# Redesigning a nanobody against 4a-hydroxytetrahydrobiopterin dehydratase

The target, 4a-hydroxytetrahydrobiopterin dehydratase from Polynucleobacter: MRPLSKSNPPNSLNDFIADLPDWQVSADSKVLSREFIFPDFKSAFQFMSLCANLAEELNHHPDWSNSWNRVAVSLTTHSANALTQLDLTMAKTMDQFSKDVLAG

The starting nanobody, numbered sequentially along its chain: QVQLQESGGGLVQPGGSLRLSCAASGSILSSSIVGWYRQAPGKQREPVAISFPSGGTFYAEPVKGRFTISRDNAQNKVYLQMNSLKPEDTAVYYCWLLDLRSVDLSWGQGTQVTVSS

Modelled complex:
């Protein structure tokens, strides 16, 4: 997998971001962030449990925090000092998991 | 595009068991998160059990200890063993697959499970 290159940010980064409309990209284009809001703590924790399994599967772990029904997530690939396809895969999958938990 | 087909649903008495099966097209399970969701009448679709390629599993609280997800990557099949069934388990059960390489999502058409005395 090729990381998201900061040397090509206008077009290739915009293509990746088009699939992640609810995520914010940092000014240096190295971090994706999103806050997920759930109806209650149990729903937030179920989301985090799904994402913990995902993180172990990808061997790629978010910087995140939880306060009651809110989960704040920051994604970057520290070893690359940049965004990579792992961050994209994780963000898209987290989006899907959040829809599943909110629907339940 | 992966095609998913569920089977094994039906009518069962409370306390009974059923085994659901899902056949996937192509040789894709080894790189995919797969699982089972369900939708009861008048409710939103919810996750039941999810299997990760490296062996991790997730179970919704109401089914822990009663349901077991398994997969056969060689045969491209996913199974849900449902034991100690309760009336609240009545729902359409959907096979679900997310290909981690492309992040493409696929759903089956569903199989009805009815638990009633």
């Amino acid at each position: 997998m090729r990381p998201l290159s900061k040397s090509n940010p206008p077009n290739s980064l915009n293509d990746f971001i088009a699939d992640l409309p609810d995520w914010q990209v940092s000014a240096d284009s190295k971090v994706l962030s999103r806050e997920f809001i759930f109806p209650d703590f149990k729903s937030a924790f179920q989301f985090m449990s799904l994402c913990a399994n995902l993180a172990e599967e990808l061997n790629h772990h978010p910087d995140w925090s939880n306060s009651w029904n809110r989960v704040a997530v920051s994604l970057t690939t520290h070893s690359a000092n940049a965004l990579t396809q792992l961050d994209l895969t994780m963000a898209k999958t987290m989006d899907q998991f959040s829809k599943d938990v909110l629907a339940g | 595009q992966v095609q998913l087909q569920e089977s094994g649903g039906g009518l069962v008495q409370p306390g009974g068991s059923l085994r659901l099966s899902c056949a996937a097209s192509g040789s894709i399970l080894s790189s995919s998160i797969v699982g089972w969701y369900r939708q009861a009448p008048g409710k939103q679709r919810e996750p039941v059990a999810i299997s990760f390629p490296s062996g991790g599993t997730f179970y919704a609280e109401p089914v822990k200890g009663r349901f077991t997800i398994s997969r056969d990557n060689a045969q491209n099949k996913v199974y849900l063993q449902m034991n100690s069934l309760k009336p609240e388990d009545t729902a359409v059960y959907y096979c679900w697959l997310l290909d981690l390489r492309s992040v493409d999502l696929s759903w089956g058409q569903g199989t009805q499970v009815t638990v009633s005395s």

All structures and binding changes described here are computational predictions, not experimental observations.

## Design 1: positions 98 and 100

Leu98→Thr and Leu100→Asn, both in the nanobody's CDR3, make predicted binding much weaker. Leu98 originally rests against the target's Gln96, while Leu100 grazes a partly nonpolar patch formed by target residues Leu54, Glu57, Thr89 and Thr93. The variant cannot be placed reliably on the target. Exchanging two leucines for smaller polar residues may remove useful hydrophobic cover, and the starting design remains the running best.

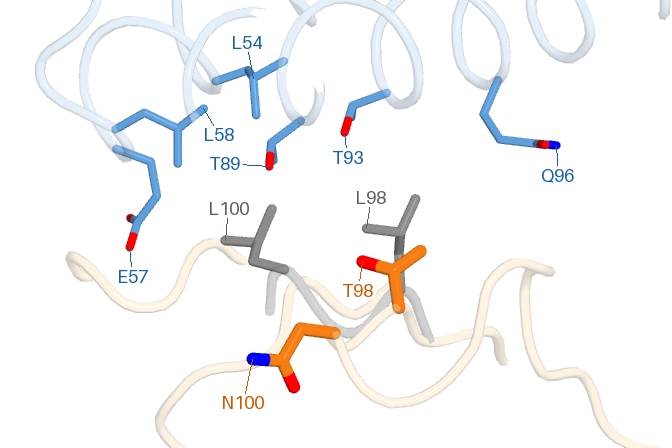
Leu98→Thr and Leu100→Asn overlaid on the earlier pose, with old side chains gray, new ones orange, and target residues including Leu54, Thr93 and Gln96 blue. In every panel, a dashed line is a polar contact in that particular model; the text follows the consensus of the predictions, so the two can differ.

## Design 2: positions 56 and 96

With Gly56→Ser in CDR2 and Trp96→Phe in CDR3, predicted binding is far weaker. Trp96 lies against the target's Phe97, whereas the smaller phenylalanine keeps no steady contact. Ser56 only brushes the target's Asn53 and Glu57, and the nanobody's Phe52 loses its packing with target Leu54. The indole's extra reach probably matters, though the two replacements are not separated.

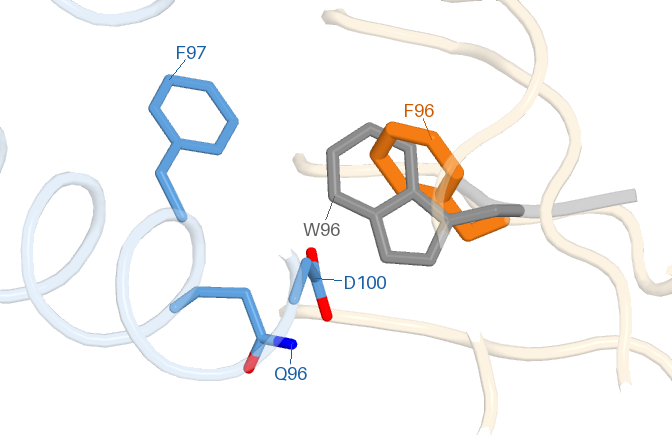
Trp96→Phe beside the target's Gln96, Phe97 and Asp100.

## Design 3: positions 54 and 105

Ser54→Arg in CDR2 and Leu105→Ser in CDR3 give stronger predicted binding. Ser54 hydrogen-bonds to the target's Glu57 through both backbone and side chain. Arg54 keeps the backbone bond, adds one to the backbone of Glu57, and packs against that residue. Ser105, meanwhile, retains only a trace of the leucine's contact with target Gln96. A long, positive side chain beside an acidic stretch of helix is the likelier source of the gain. This pair becomes the running best.

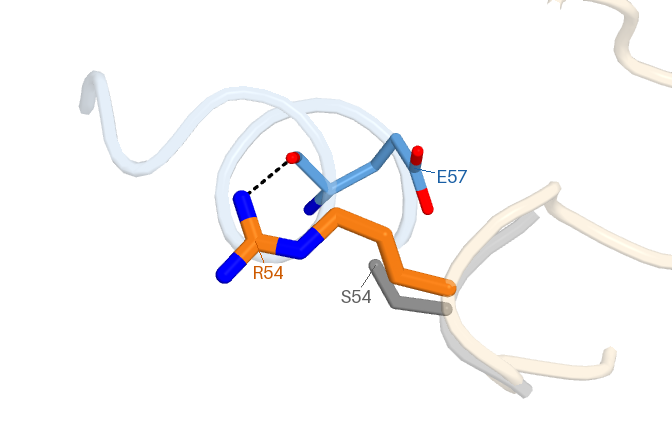
Ser54→Arg next to the target's Glu57.

## Design 4: positions 52, 58, 100 and 105

Phe52→Lys, Phe58→Leu, Leu100→Tyr and Ser105→Gly together leave predicted binding much weaker. In the running best, CDR2 lays two rings along one target helix: Phe52 on Asn53, Leu54 and Glu57, also reaching Phe97 on a second helix, and Phe58 on Gln46, Ser49 and Leu50. The variant has neither ring and no dependable pose. A charged lysine seems a poor substitute over Leu54 and Phe97, but any of the four replacements could contribute.

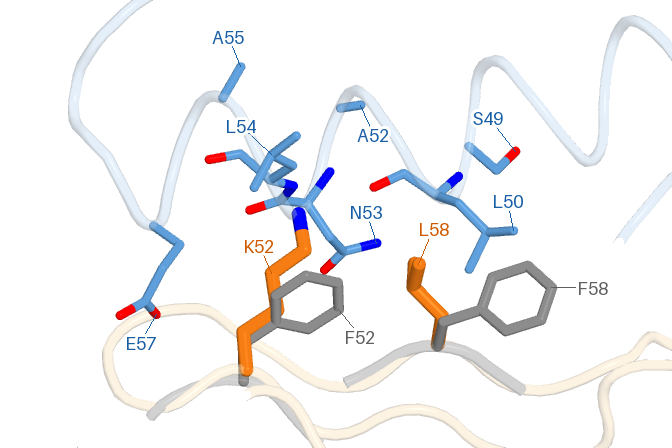
Phe52→Lys and Phe58→Leu overlaid on the earlier pose, near the target's Leu50, Asn53, Leu54 and Glu57.

## Design 5: positions 52 and 100

Predicted binding is weaker with Phe52→Tyr and Leu100→Asp. The nanobody shifts, and Tyr52 keeps the target's Leu54 and Glu57 but loses Asn53 and Phe97. The new aspartate forms a salt bridge with target Arg2 and a backbone hydrogen bond to target Gln85. Other contacts appear too, but Pro53 stops packing on the target's Glu57 and Arg54 loses its backbone bond there. The new interactions apparently do not repay the disturbance to CDR2.

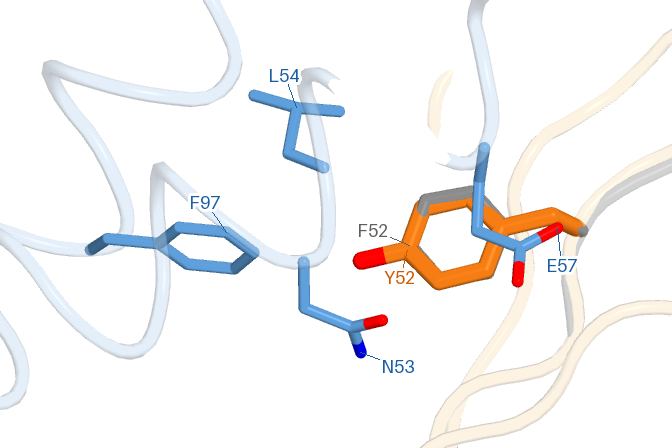
Phe52→Tyr with the old binder overlaid on the new pose, beside the target's Asn53, Leu54, Glu57 and Phe97.

## Design 6: positions 33 and 100

Ile33→Leu in CDR1, paired with Leu100→Gln, makes for far weaker predicted binding. Leu33 still skims the target's Leu54 and Thr93 but no longer Phe97. Gln100 packs on target Thr89 and hydrogen-bonds to it through the backbone. Again the pose moves: the nanobody's Ile50 trades target Leu50 for Phe97, and Pro53 comes off target Glu57. Although Ile33 and Leu100 touch the target only lightly, one or both may help set how the nanobody sits.

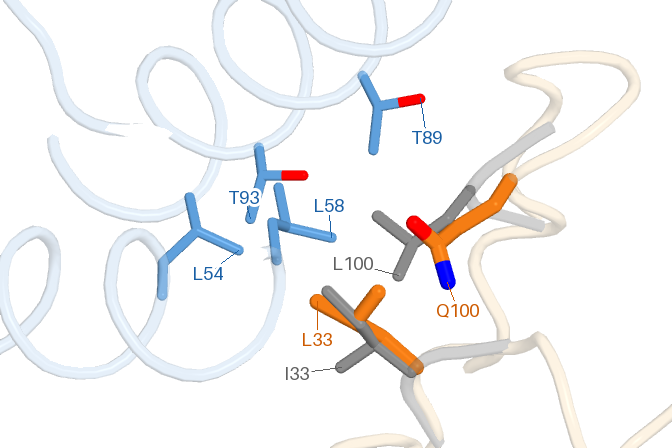
Ile33→Leu and Leu100→Gln with the old binder overlaid on the new pose, near the target's Leu54, Thr89 and Thr93.

## Design 7: positions 56, 57, 58 and 100

The combination of Gly56→Leu, Thr57→Pro, Phe58→Glu and Leu100→Ser is much weaker in predicted binding. Gly56 and Thr57 have only glancing contact with the target's Asn53, while Phe58 covers target Leu50. No convincing complex emerges after the changes. Proline may distort the CDR2 backbone, and glutamate puts a charge where a ring met a nonpolar side chain, but neither effect is isolated.

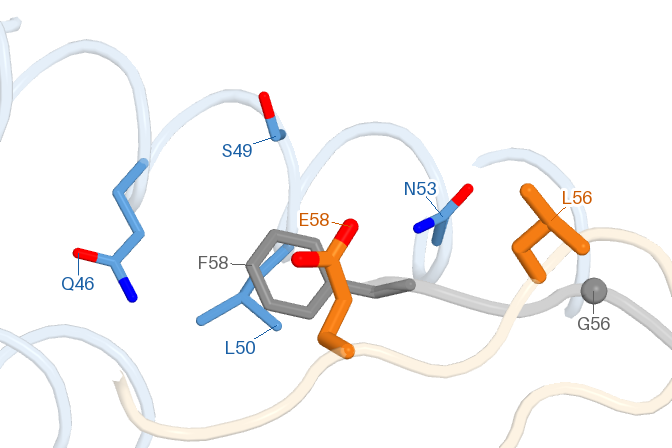
Gly56→Leu and Phe58→Glu by the target's Gln46, Ser49, Leu50 and Asn53.

## Design 8: positions 54 and 58

Arg54→Ser and Phe58→Tyr leave predicted binding essentially unchanged. Ser54 recovers its original hydrogen bonds to the target's Glu57, giving up the arginine's packing. Tyr58 stays on target Ser49 and Leu50 but no longer packs on Gln46, and the nanobody's Trp107 picks up target Asp100. Either both replacements are nearly neutral or their effects cancel. The running best keeps Arg54 and Phe58.

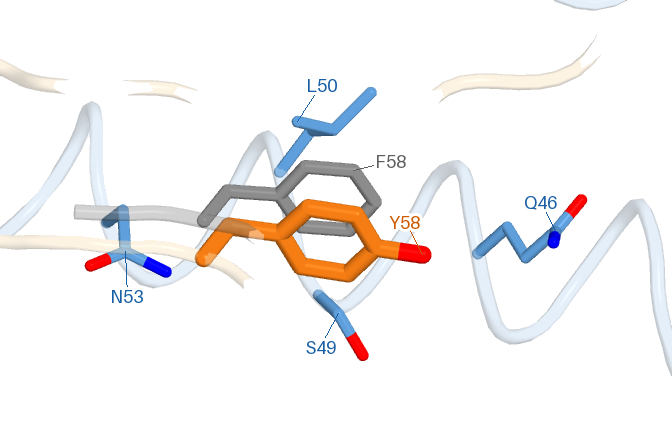
Phe58→Tyr alongside the target's Gln46, Ser49, Leu50 and Asn53.

## Design 9: positions 58 and 102

For Phe58→Val with Ser102→Asp in CDR3, predicted binding stays about the same. Valine gives up the target's Gln46 and Ser49, keeps Leu50 and adds Asn53. Asp102, like the serine, merely grazes target Lys92 and forms no salt bridge. The nanobody's Trp96 and Gln44 also lose packing, and the contacts do not explain why that costs so little. A ring is evidently not essential at 58, but neither replacement is kept.

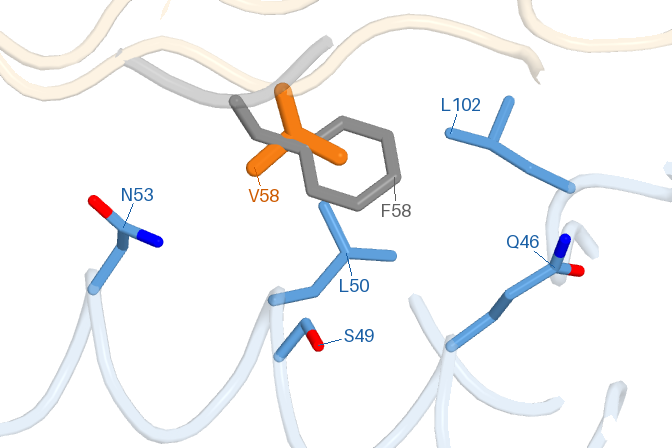
Phe58→Val near the target's Gln46, Ser49, Leu50 and Asn53.

## Design 10: positions 52, 54, 100 and 102

Much weaker predicted binding follows Phe52→Leu, Arg54→Tyr, Leu100→Ile and Ser102→Thr. Phe52 and Arg54 both hold the target's Glu57 in the running best, and the variant finds no trustworthy pose. Leucine is still hydrophobic but lacks the ring's broad face, while tyrosine lacks arginine's charge and flexibility. Those CDR2 changes look more disruptive than the conservative CDR3 pair, though that is only an inference.

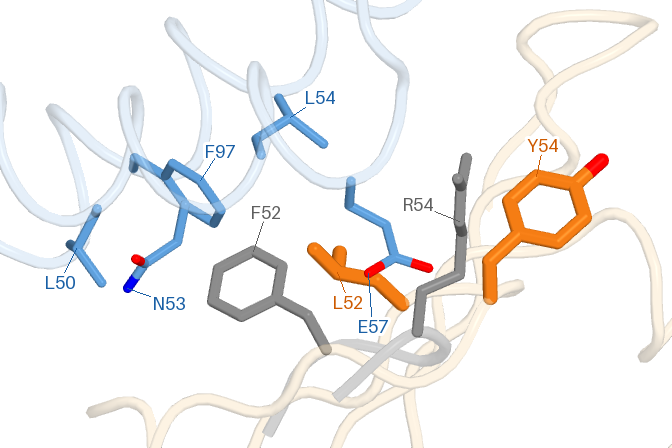
Phe52→Leu and Arg54→Tyr with the target's Asn53, Leu54, Glu57 and Phe97.

## Design 11: positions 58 and 105

Phe58→Tyr and Ser105→Arg make predicted binding stronger. Tyr58 retains the packing on the target's Ser49 and Leu50 and now hydrogen-bonds to Gln46. Where Ser105 scarcely reached target Gln96, arginine lies along it and forms a salt bridge with target Asp100. These gains seem to outweigh the packing lost by Ile50, Phe52 and Leu98, on target Leu50, Phe97 and Gln96 respectively. Tyr58 brought no net gain in design 8, which points toward Arg105, but the partner replacement differed there. Both enter the running best.

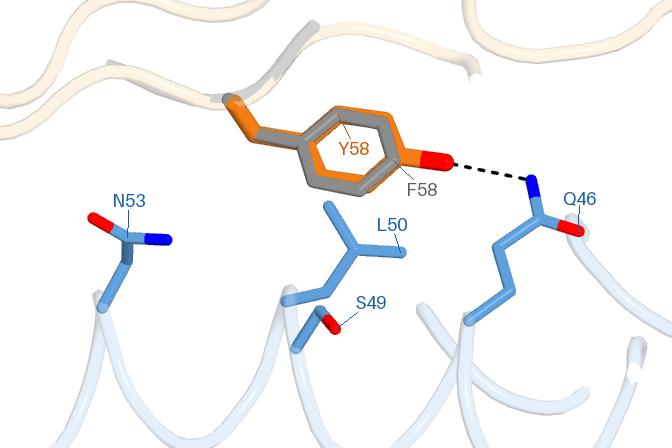
Phe58→Tyr against the target's Gln46, Ser49, Leu50 and Asn53.

## Design 12: positions 53 and 54

With Pro53→His and Arg54→Phe, predicted binding becomes far weaker. Both original CDR2 residues pack on the target's Glu57, and Arg54 bonds to it through the backbone. The variant's placement is too uncertain to assign contacts. Removing proline may loosen the turn that presents this backbone, and phenylalanine has no polar group to offer the glutamate.

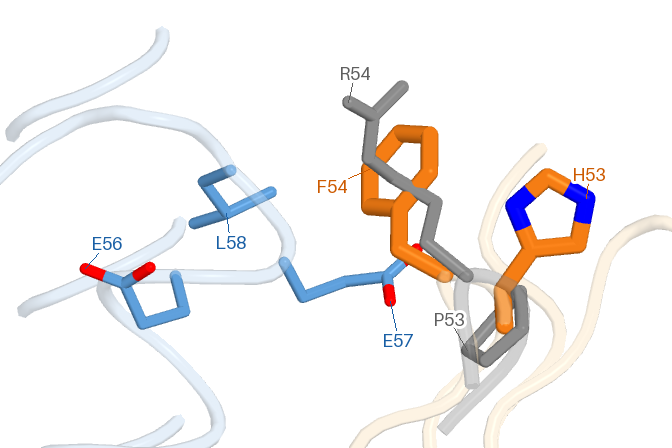
Pro53→His and Arg54→Phe overlaid on the earlier pose, beside the target's Glu56, Glu57 and Leu58.

## Design 13: positions 33 and 52

Ile33→Asn plus Phe52→Leu yields much weaker predicted binding. The original residues converge on the target's Leu54, Ile33 lightly and Phe52 with firm packing that extends to Asn53 and Glu57. With one made polar and the other smaller, no reliable pose remains, plausibly because the hydrophobic center of the interface is poorly filled.

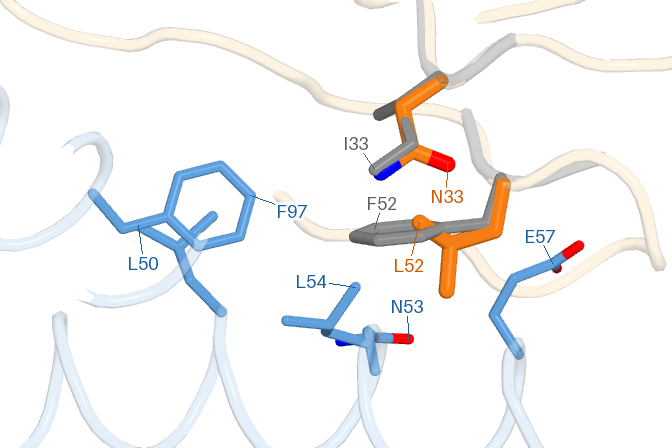
Ile33→Asn and Phe52→Leu overlaid on the earlier pose, around the target's Asn53, Leu54 and Phe97.

## Design 14: positions 52, 54, 58 and 98

Predicted binding is far weaker for Phe52→Leu, Arg54→Tyr, Tyr58→Phe and Leu98→Ile. The set alters three CDR2 contacts with the target helix running past Gln46 and Glu57, along with a residue that just brushes target Thr93. The resulting complex is poorly defined. Phenylalanine at 58 served in earlier running bests, so suspicion falls more on Leu52 and Tyr54, a pair shared with design 10.

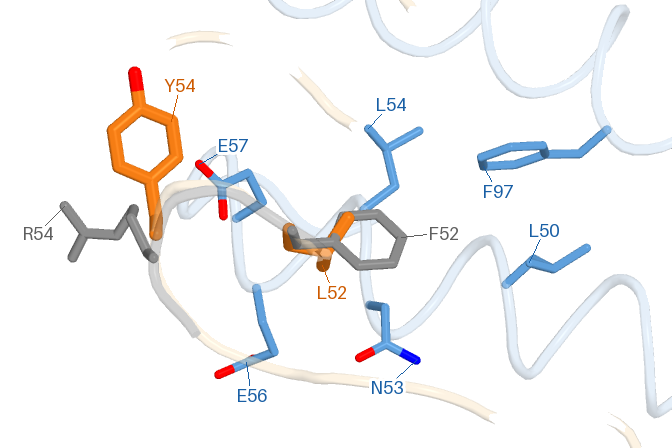
Phe52→Leu and Arg54→Tyr overlaid on the earlier pose, near the target's Asn53, Leu54 and Glu57.

## Design 15: positions 29, 56, 102 and 104

Leu29→Phe, Gly56→Asn, Ser102→Thr and Asp104→Glu together produce stronger predicted binding. Gly56 hardly meets the target's Asn53, but Asn56 packs against it and hydrogen-bonds to both its side chain and its backbone, as suits an amide that can donate and accept. Positions 29 in CDR1 and 102 and 104 in CDR3 make no steady target contact before or after, although neighboring Val103 gains packing on target Thr93. Asn56 is the most direct explanation, with indirect help from the others possible. All four are carried into the running best.

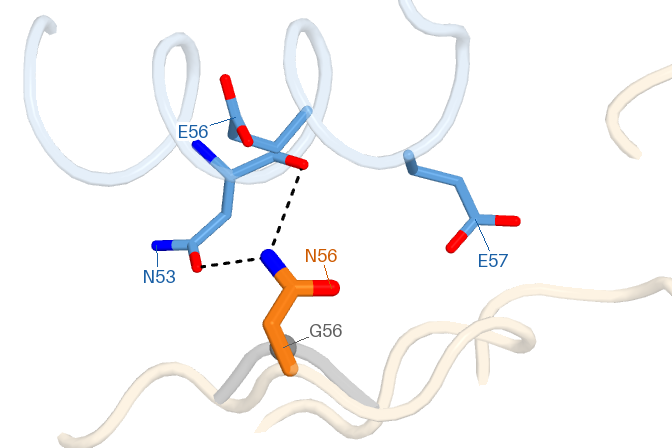
Gly56→Asn beside the target's Asn53, Glu56 and Glu57.

## Design 16: positions 52 and 54

Phe52→Val and Arg54→Tyr result in much weaker predicted binding. Valine is probably too short to span the target's Asn53, Leu54 and Glu57 as Phe52 does, and tyrosine may not reproduce arginine's hold on Glu57. The variant has no credible pose. Since Tyr54 is only ever tried alongside a replacement of Phe52, its own cost is unknown.

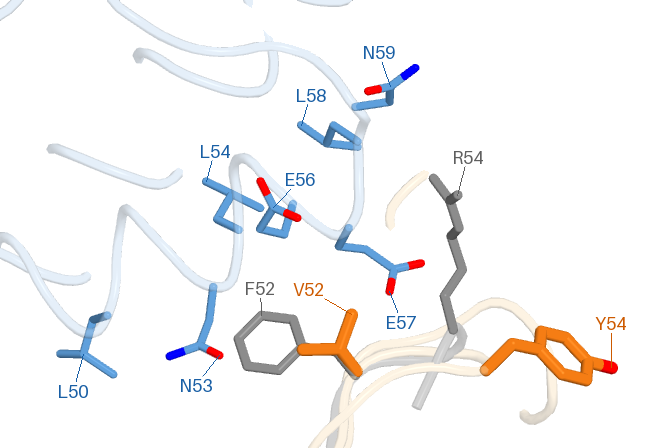
Phe52→Val and Arg54→Tyr overlaid on the earlier pose, by the target's Asn53, Leu54 and Glu57.

## Design 17: positions 58 and 98

Tyr58→Asp with Leu98→Arg leaves predicted binding far weaker. Asp58 still touches the target's Leu50 but loses Ser49 and the hydrogen bond to Gln46. Arg98 packs on target Thr93 and Gln96 more than the leucine did, yet gains no salt bridge. Phe52 swaps target Glu57 for Phe97, and Arg54 gains a bond to the backbone of target Glu56. However, Asn56 loses its bond to the backbone of target Asn53, and Trp96 leaves target Phe97. Two unpaired charges at the interface are a plausible cause.

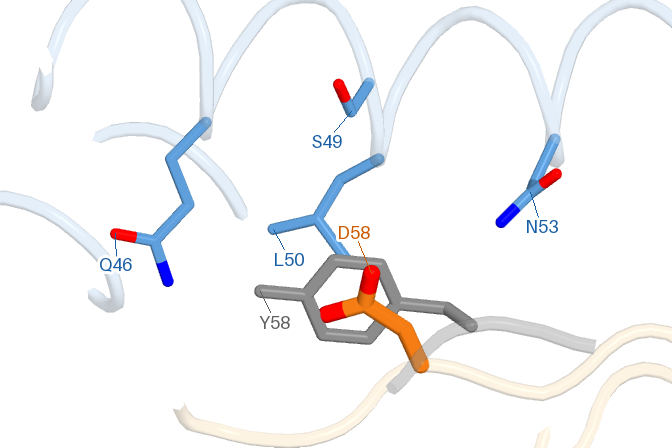
Tyr58→Asp near the target's Gln46, Ser49, Leu50 and Asn53.

## What this target wants from a binder

The best design overall is design 15: QVQLQESGGGLVQPGGSLRLSCAASGSIFSSSIVGWYRQAPGKQREPVAISFPRGNTYYAEPVKGRFTISRDNAQNKVYLQMNSLKPEDTAVYYCWLLDLRTVERSWGQGTQVTVSS

It carries Leu29→Phe, Ser54→Arg, Gly56→Asn, Phe58→Tyr, Ser102→Thr, Asp104→Glu and Leu105→Arg. Its predicted binding is much stronger than that of the starting nanobody, and its interface is modelled with confidence.

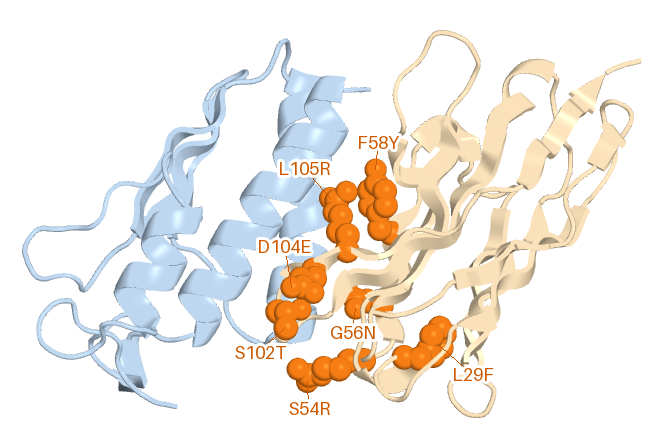
The whole final complex, with the target pale blue, the binder pale orange, and side chains that differ from the start as orange spheres.

The predictions favor a hydrophobic center with well-matched polar contacts around it, spread over two target helices. On the first, CDR2 does best with phenylalanine at 52 over the target's Asn53, Leu54 and Glu57. Pro53 and Arg54 hold target Glu57, though serine at 54 is workable, and asparagine at 56 pairs with target Asn53. Position 58 prefers an uncharged side chain that covers target Leu50: phenylalanine and valine serve, and tyrosine can add a hydrogen bond to Gln46.

On the second helix, the favored CDR3 has Trp96 against the target's Phe97, Val103 along Thr89, Lys92 and Thr93, and Arg105 reaching Gln96 and Asp100. From the framework, Tyr37 also bonds to target Asp100, and Gln44 rests on target Ala103.

The predictions argue against replacing Phe52, shrinking Trp96, or placing an aromatic residue at 54 or an acid at 58. They also favor leaving Ile33, Leu98 and Leu100 alone despite their light contacts, since every design that alters one has weaker predicted binding. Each replacement was tried in combination with others, so these preferences are inferences from patterns across designs.